Mutating a minibinder against a Zn-ribbon OB-fold protein

The target was a Zn-ribbon domain-containing OB-fold protein from Actinomycetota.

Target sequence: MMKMDDWREKQELLVMDGRIKVPYRWFAGEVGTRYLESLRDQGVFLGTRCPQCGIVYHIPRRNCPDCFEECSEWVELGREGTLESYTVVRKHHPQLSVLPLPYGYGIIKLDGADTGFLHLIGEFDEEDLAVGARVEAVFSDAREGNILDVKYFRPTGGVE

Starting binder: GDEELAKYLREFQANLMLELTDVANRLRNKPGLYDITIILRSKDKVKVFRFRNILKNALLRIMAIVMEKAADFDLERIEIRKHH

Folding the sequences together gives this model.
């Protein structure tokens, strides 16, 4: 008979092999390279669409995790999106001082995408953060080909 | 030095955001509760973070907690366990 303390030890282990020792730049092979080059060179967010279920993934994926089909169709996404969830960071490692506190992490669903992604939130008053808030990407002037070429997302403050 | 650590932490931040995005997407349509274990390594030292009962906002809290304590560690592995 299972008890409340069983939750700690009785679950099946589902090991997801992450990108252990992922290189300095994100490697998804051809897909990741195209994505990061588009951000760096053009400031354009790209997604990929699953041909079977139609889901547009951001960040783009080579294969649909639901259908296992190759996602070969590239879709240009918006620079604005909807904040699906957020948390405010009030304390961080001192060496991250380039981001003034407080800043945030959010799950942002970009216009045109069907999935959200985790990124930084900046330039906000906390009263402007809410699930459903509109946010826009703020790009770095000194782009290097990684996801931080988008410095953070910020509330737009307006109705679109 | 301090400059190298700052650069390292920003790269780690970027990588962890991408990895946790991937976790969120892999679990997108999979009902149930999950535990997440994040394992960091620095040569012969290991840090282990365990998070129970995963929800969308738990990934954001995981991000913040790990970034607070990462120092000079590398991401080694993310383990996910399904509750039944």
């Amino acid at each position: 008979m299972m008890k409340m303390d069983d939750w700690r030890e009785k679950q099946e282990l589902l090991v997801m092999d992450g990108r252990i020792k992922v290189p300095y730049r994100w490697f998804a092979g051809e897909v990741g390279t195209r994505y990061l080059e588009s951000l760096r060179d053009q400031g354009v967010f790209l997604g990929t669409r699953c041909p079977q279920c139609g889901i547009v993934y951001h960040i783009p994926r080579r294969n649909c995790p639901d259908c296992f089909e190759e996602c070969s169709e590239w879709v240009e996404l918006g620079r604005e999106g909807t904040l699906e969830s957020y948390t405010v960071v009030r304390k961080h490692h001192p060496q991250l001082s380039v981001l003034p506190l407080p800043y945030g992490y959010g799950i942002i669903k970009l216009d045109g995408a069907d999935t959200g992604f985790l990124h930084l939130i900046g330039e906000f008053d906390e009263e402007d953060l809410a699930v459903g808030a509109r946010v826009e990407a703020v790009f770095s002037d000194a782009r290097e080909g990684n996801i931080l070429d988008v410095k953070y997302f910020r509330p737009t403050g307006g109705v679109e | 030095g301090d400059e190298e650590l700052a650069k390292y932490l920003r790269e780690f931040q970027a990588n962890l955001m991408l990895e946790l995005t991937d976790v969120a997407n892999r679990l997108r349509n999979k009902p149930g509760l999950y535990d997440i274990t994040i394992i960091l390594r620095s040569k012969d030292k290991v840090k282990v973070f365990r998070f129970r009962n995963i929800l969308k906002n738990a990934l954001l809290r995981i991000m913040a907690i790990v970034m607070e304590k990462a120092a000079d560690f590398d991401l080694e592995r993310i383990e996910i366990r399904k509750h039944h």

Every structure and binding outcome here was predicted by computer, not measured.

1. We began with three mutations in the binder's first helix: Leu18Ile, Leu20Ser and Arg26Phe. Leu18 had rested on target Trp26, Ile59 and Ile147, Leu20 on target Leu118, and Arg26 near the like charge of target Arg61. The predicted effect on affinity was strongly detrimental, so the starting design remained the incumbent. The binder shifted, and although Phe26 found target Leu14, Ile18 and Ser20 only grazed the surface. Losing both leucines' hydrophobic packing probably mattered.

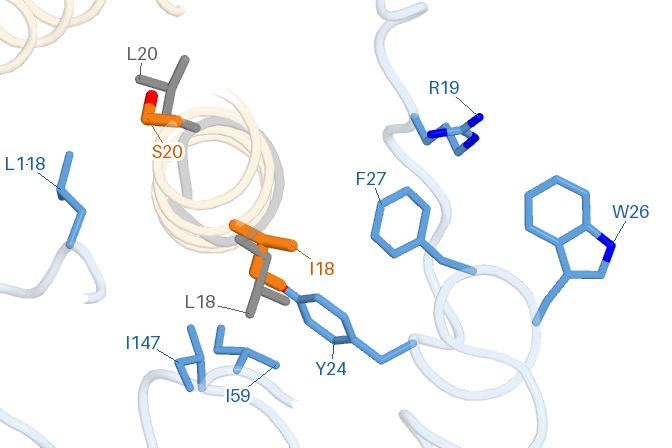
Leu18Ile and Leu20Ser near target Trp26, Ile59 and Leu118, with old side chains gray, new ones orange and target residues blue. In every panel, a dashed line is a polar contact in that particular model; the description keeps to bonds found in a majority of the models.

2. Next came Asn25Arg, Leu27Phe and Met63Leu. Asn25 had brushed the target around Ile59, Leu27 had no steady partner, and Met63, in the second helix, lay on target Tyr105 and Leu118. The thing to know about this variant is that it strengthened the predicted interaction and became the incumbent. In a shifted pose, Arg25 lay against target Tyr57 and hydrogen-bonded to the Ile59 backbone. Leu63 kept Tyr105, Phe27 made no steady contact, and binder Lys56 gained target Ile107. No single mutation could be credited.

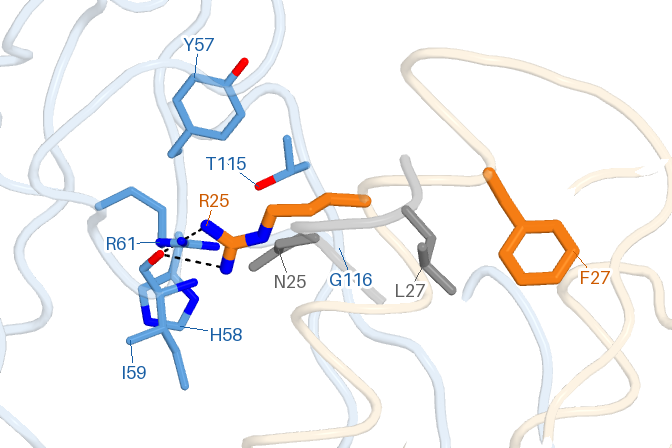
Asn25Arg and Leu27Phe, shown with target Tyr57, Ile59 and Arg61.

3. Leu9Val, Asp22Ile and Ala71Leu followed. Leu9 had touched target Gln95 and Leu96, Asp22 formed a salt bridge with target Arg61, and Ala71 sat against target His93. Note that this set was expected to weaken the complex greatly, and it was dropped. The binder could not be placed reliably, but isoleucine cannot form a salt bridge, and the other mutations may have spoiled close fits.

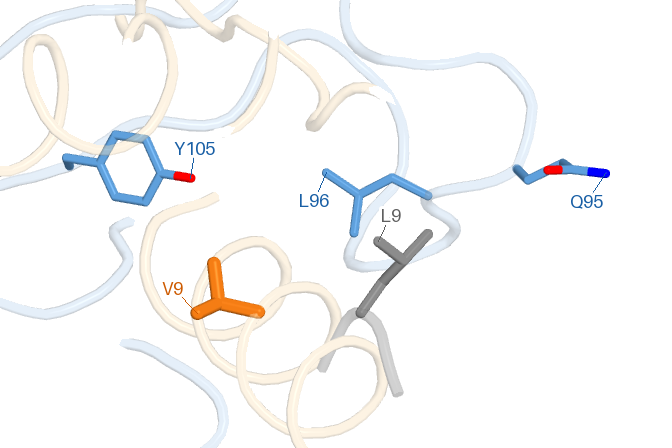
Leu9Val near target Gln95 and Leu96, with the variant laid onto the incumbent's pose.

4. We turned to Asn53Asp, Leu59Tyr and Arg61Gly. Binder Asn53 had no steady contact, while Leu59 and Arg61 skimmed target Leu118 and Thr87, respectively. Predicted affinity fell sharply, and the incumbent stood. Tyr59 reached target Ile107, but the binder moved, and its Leu20 lost target Leu118. The bulky ring may have displaced the second helix, or the flexible glycine loosened it.

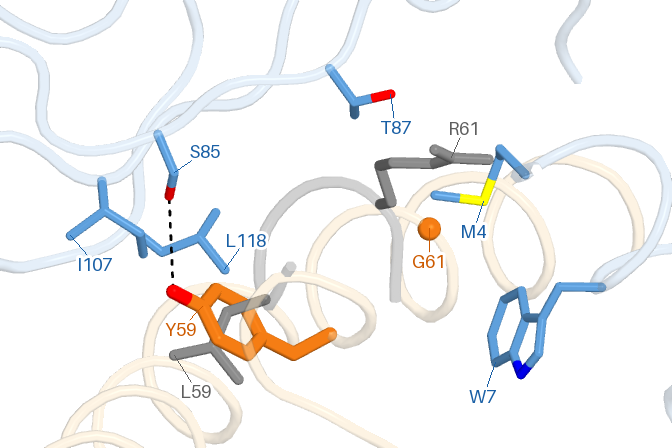
Leu59Tyr and Arg61Gly near target Thr87, Ile107 and Leu118.

5. This variant carried Leu20Lys, Lys43Ala and Leu75Lys. Of the old residues, only Leu20 had a steady partner, target Leu118. What the prediction showed was a much weaker interaction, so nothing was kept. No dependable pose emerged. A charge would plausibly suit that greasy contact poorly, much as serine had.

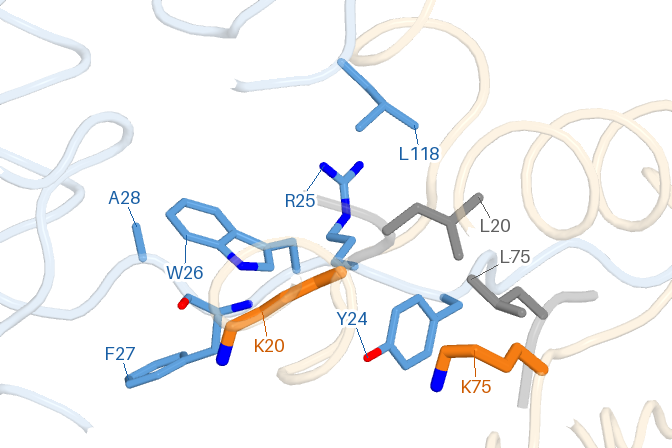
Leu20Lys and Leu75Lys laid onto the incumbent's pose, with target Trp26, Phe27 and Leu118.

6. Then came Arg28Glu, Leu60Tyr and Glu79Gln. Arg28 had touched target Ile55 and Thr115 and hydrogen-bonded to the Asp114 backbone. Leu60 nestled among target residues 85 to 87, 105 to 107 and Leu118, while Glu79 had no steady contact. The complex was expected to be far weaker, and the variant was discarded. The pose moved, and Tyr60 gained a hydrogen bond to the target's Tyr86 backbone but lost Gly106, Ile107 and Leu118, suggesting it was too large. Glu28 also faced the like charge of target Glu84.

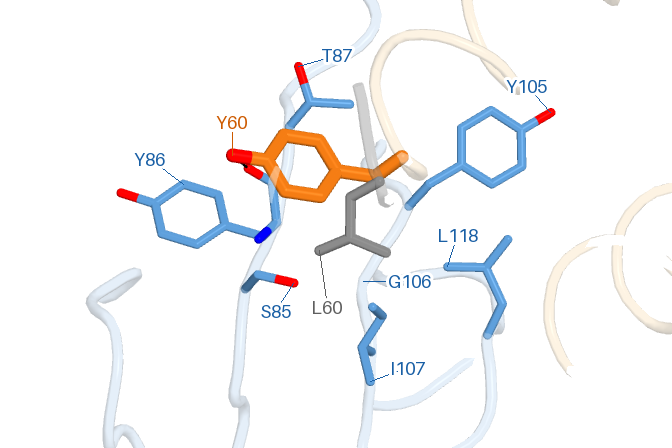
Leu60Tyr among target Tyr86, Tyr105, Ile107 and Leu118.

7. Leu60Tyr and Glu79Gln returned, now with Arg41Met, which replaced a salt-bridge partner of target Glu12. The computed effect on affinity was again severely detrimental, leaving the incumbent in place. Met41 found no partner, and Tyr60 gave up the same packing as before. The repetition cast suspicion on tyrosine, though both variants also carried Gln79.

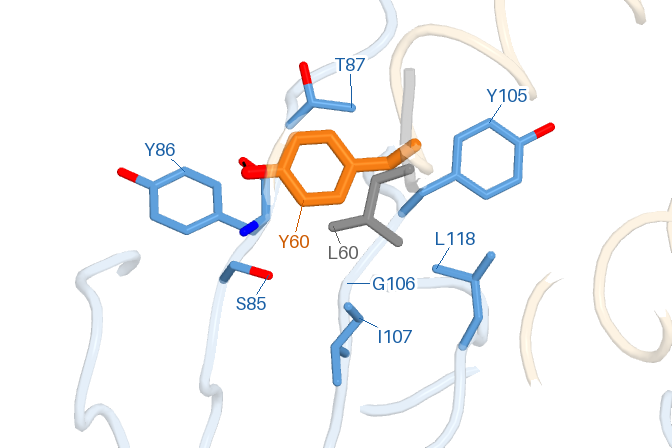
Leu60Tyr beside target Ser85, Tyr86, Thr87 and Tyr105.

8. We moved on to Arg25Asn, Arg61Lys and Asp72Glu. Arg25 had held target Tyr57 and the Ile59 backbone, close to the positive target Arg61. The binder's own Arg61 only grazed target Thr87, and Asp72 had no steady contact. The point here is that the predicted interaction grew stronger, making this the incumbent. Asn25 touched target Tyr57 and Thr115, while Lys61 and Glu72 had no steady partners. As the pose shifted, binder Ala6 met target Gln95, and Phe12 and Leu16 met target Ile20. Relief of charge repulsion and the added packing may both have helped.

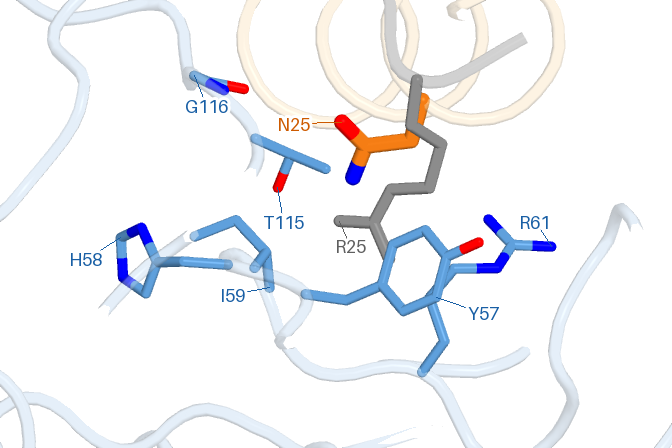
Arg25Asn near target Tyr57, Arg61 and Thr115.

9. The next mutations were Gln13Leu, Leu63Val and Glu79Ile. Gln13 had hydrogen-bonded to target Tyr105, Leu63 leaned on the same ring, and Glu79 now touched target Leu13. Note that the modelled complex weakened greatly, so these were rejected. The binder's Leu13 and Val63 both touched target Tyr105, but Ile79 lost its partner and the pose shifted. Extra hydrophobic packing apparently did not repay the lost hydrogen bond, and valine is also less comfortable in a helix.

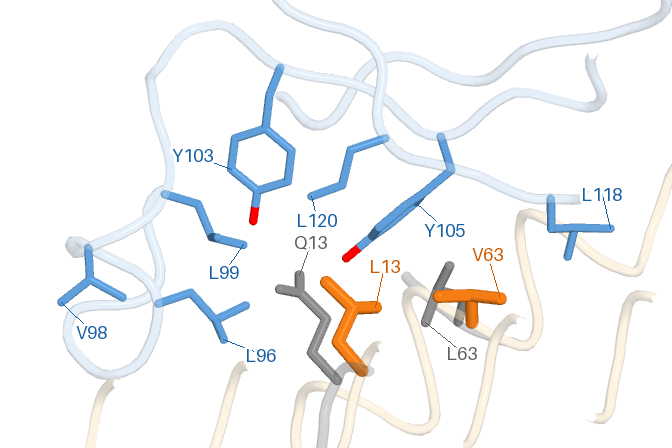
Gln13Leu and Leu63Val around target Tyr105 and Leu120.

10. Phe27Tyr, Arg77Gln and Glu79Arg came together. Phe27 had skimmed target Gln11, while Arg77 and Glu79, on the binder's third strand, lay against target Val15 and Leu13. The effect on predicted affinity was heavily unfavorable, and the incumbent stayed. Gln77 hydrogen-bonded to the target's Met16 backbone, but Arg79 made only glancing contacts and Tyr27 no steady ones. Binder Phe12 and Leu16 lost target Ile20, perhaps because the strand mutations disturbed the neighboring packing.

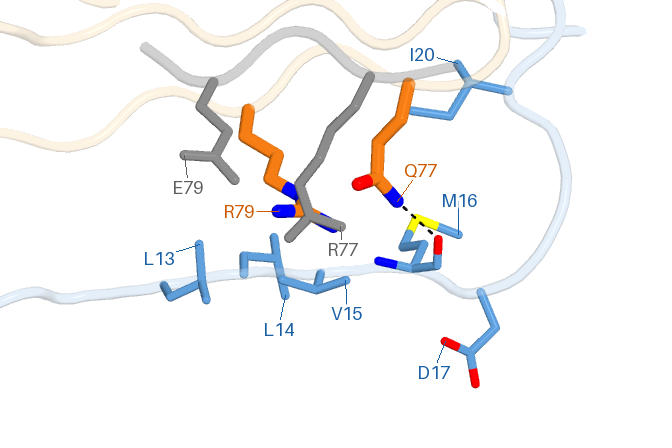
Arg77Gln and Glu79Arg alongside target Leu13, Val15 and Met16.

11. We then had Leu20Glu, Thr21Asn and Ile80Leu. Leu20 had touched target Met16 and Leu118. Thr21 lay on target Ile59 and Phe117 and hydrogen-bonded to the Leu118 backbone, while Ile80 paired backbones with target Leu14. The thing to know is that the predicted interaction was far weaker, and the variant was set aside. Its placement was too uncertain to reveal contacts, but another polar residue at position 20 was a likely burden.

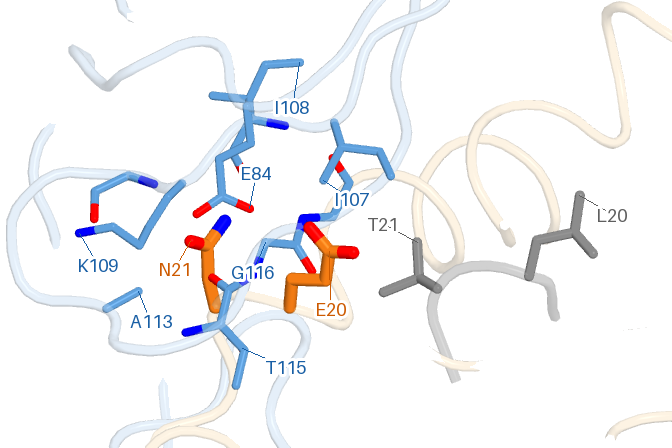
Thr21Asn and Leu20Glu laid onto the incumbent's pose, with target Ile107, Gly116 and Phe117.

12. This variant combined Arg26Ser, Phe27Met and Leu63Ala. Arg26 and Phe27 had only brushed the target, whereas Leu63 rested on target Tyr105. The complex was expected to weaken, so the incumbent held. Ser26 and Met27 had no steady partners. Ala63 still reached the tyrosine, but the binder shifted and its Phe12 and Leu16 left target Ile20. A smaller side chain may have supported the second helix less well.

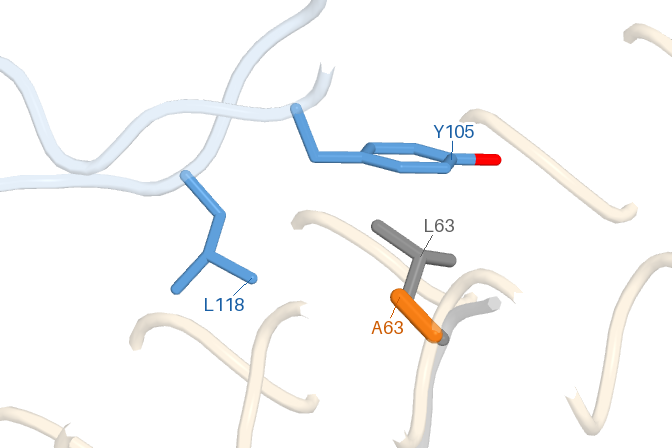
Leu63Ala near target Tyr105 and Leu118.

13. Next were Asp22Lys, Arg26Ala and Lys56Gly. Asp22 had its salt bridge to target Arg61, which Arg26 grazed, and Lys56 bridged to target Glu84 while lying on Ile107. The predicted effect on affinity was detrimental, and none was retained. Lys22 and Gly56 kept only faint contacts, and Ala26 no steady ones. Removing two complementary charge pairs was the likeliest cost.

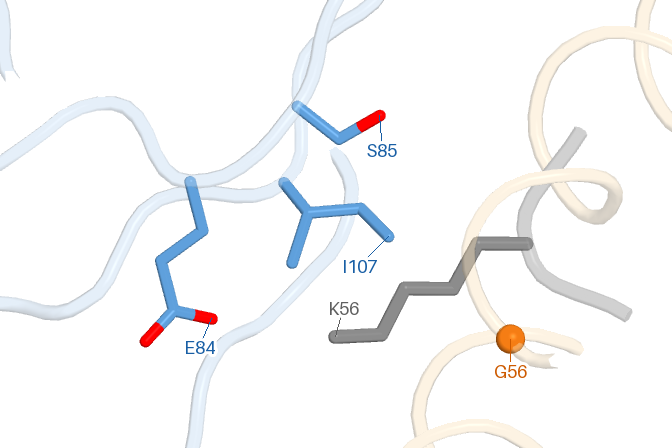
Lys56Gly near target Glu84, Ser85 and Ile107.

14. Asp22Lys appeared again, with Arg10Tyr and Leu18Glu. Arg10 had touched target Val98 and bridged to Glu144, and Leu18 sat among target Phe27, Ile59 and Ile147. What mattered was a much weaker predicted interaction, which left the incumbent unchanged. The pose moved, Tyr10 found target Leu148, Glu18 scarcely reached target Ile59, and Lys22 lost steady contact. Two salt bridges were gone, and a carboxylate probably fitted the hydrophobic patch badly.

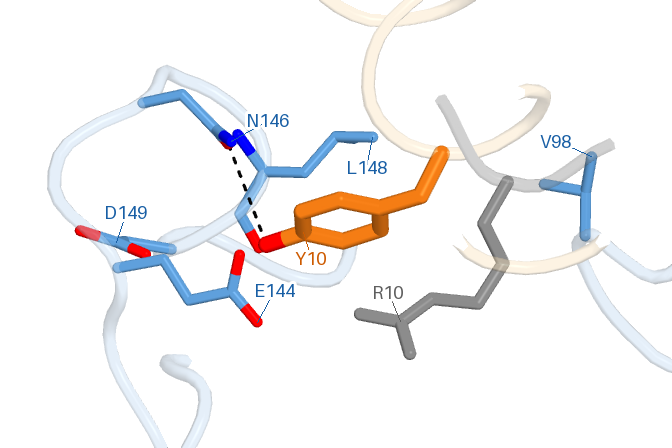
Arg10Tyr near target Val98, Glu144 and Leu148.

15. We came to Tyr8His, Met17Leu and Lys30Arg. Tyr8 and Lys30 had grazed target Lys21 and Gln11, respectively, and Met17 rested on target Leu118 and His119. Note that the complex was expected to stay about as strong, so the incumbent was kept. His8 had no steady partner, while Leu17 preserved both contacts, suggesting either hydrophobic side chain would serve. Arg30 bridged to target Glu12, but binder Lys82 lost its backbone bond there, perhaps cancelling the gain.

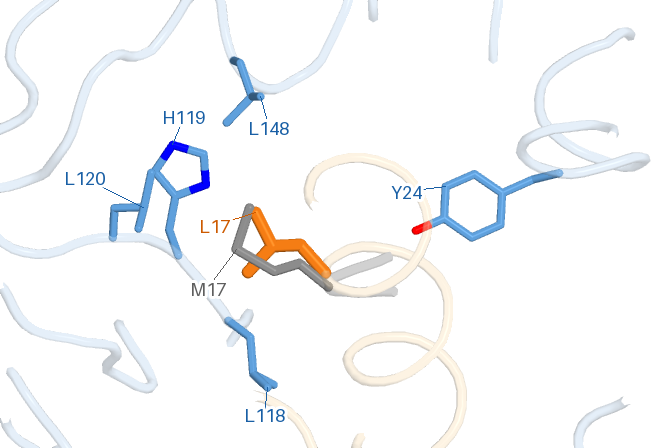
Met17Leu near target Leu118 and His119.

16. Thr21Ser, Arg26Tyr and Leu59Val followed. Thr21 had held target Ile59, Phe117 and the Leu118 backbone, while Arg26 and Leu59 made only light contacts. Computed affinity declined, and the variant was not adopted. Tyr26 reached target Trp7, and Val59 target Leu118. Ser21 kept the hydrogen bond but lost target Ile59, hinting that threonine's methyl group contributed.

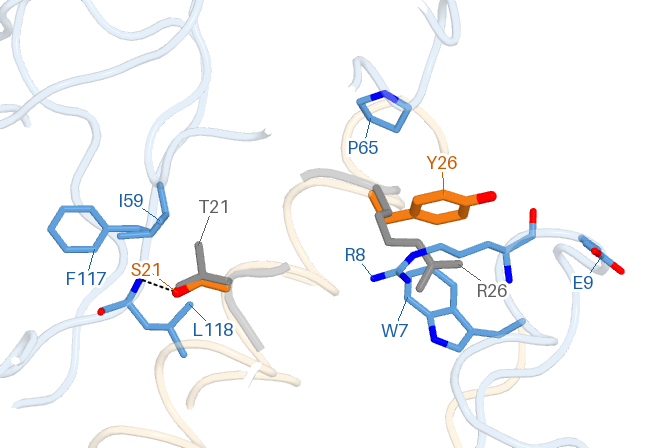
Thr21Ser and Arg26Tyr, shown with target Trp7, Ile59, Phe117 and Leu118.

17. Another variant carried Ala6Val, Leu16Met and Lys30His. Ala6 had touched target Gln95, Leu16 lay on target Ile20, and Lys30 skimmed target Gln11. The upshot was an essentially unchanged predicted interaction, and the incumbent remained. Val6 kept its partner, while Met16 and His30 had no steady ones. Binder Gln13 and Met17 gained packing on target Tyr105, possibly offsetting the loss.

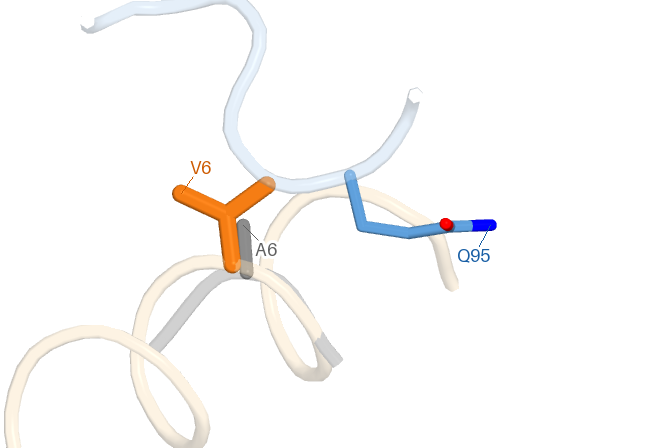
Ala6Val beside target Gln95.

The best design was variant 8, predicted to bind far better than the start, with a confidently modelled interface. Because position 25 had reverted, its net mutations were Leu27Phe, Arg61Lys, Met63Leu and Asp72Glu.

Final binder: GDEELAKYLREFQANLMLELTDVANRFRNKPGLYDITIILRSKDKVKVFRFRNILKNALLKILAIVMEKAAEFDLERIEIRKHH

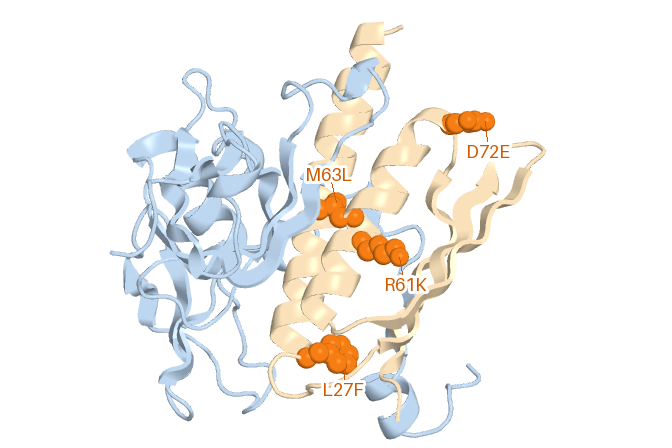
The final complex, with the target pale blue, the binder pale orange and side chains differing from the start as orange spheres.

So what did this target want? Mutations always came in threes, so each preference was an inference. The predictions favored a hydrophobic center: methionine or leucine at binder position 17 and leucines at 20 and 60 around target Leu118, Leu18 against target Phe27, Ile59 and Ile147, and Leu63 on target Tyr105. They favored Gln13 hydrogen-bonding to that tyrosine, and Thr21 offering both a hydroxyl and a methyl group.

Around this center, the predictions favored binder Arg10, Asp22, Arg28 and Lys56 opposite target Glu144, Arg61, Asp66 and Glu84, respectively. The binder's third strand paired through positions 78, 80 and 82 with the backbone of target Met16, Leu14 and Glu12. Positions 6, 8, 16 and 30 appeared tolerant. The predictions argued against polar residues at 18 or 20, tyrosine at 60, smaller side chains at 63, glycine in the second helix, and giving up the salt bridges.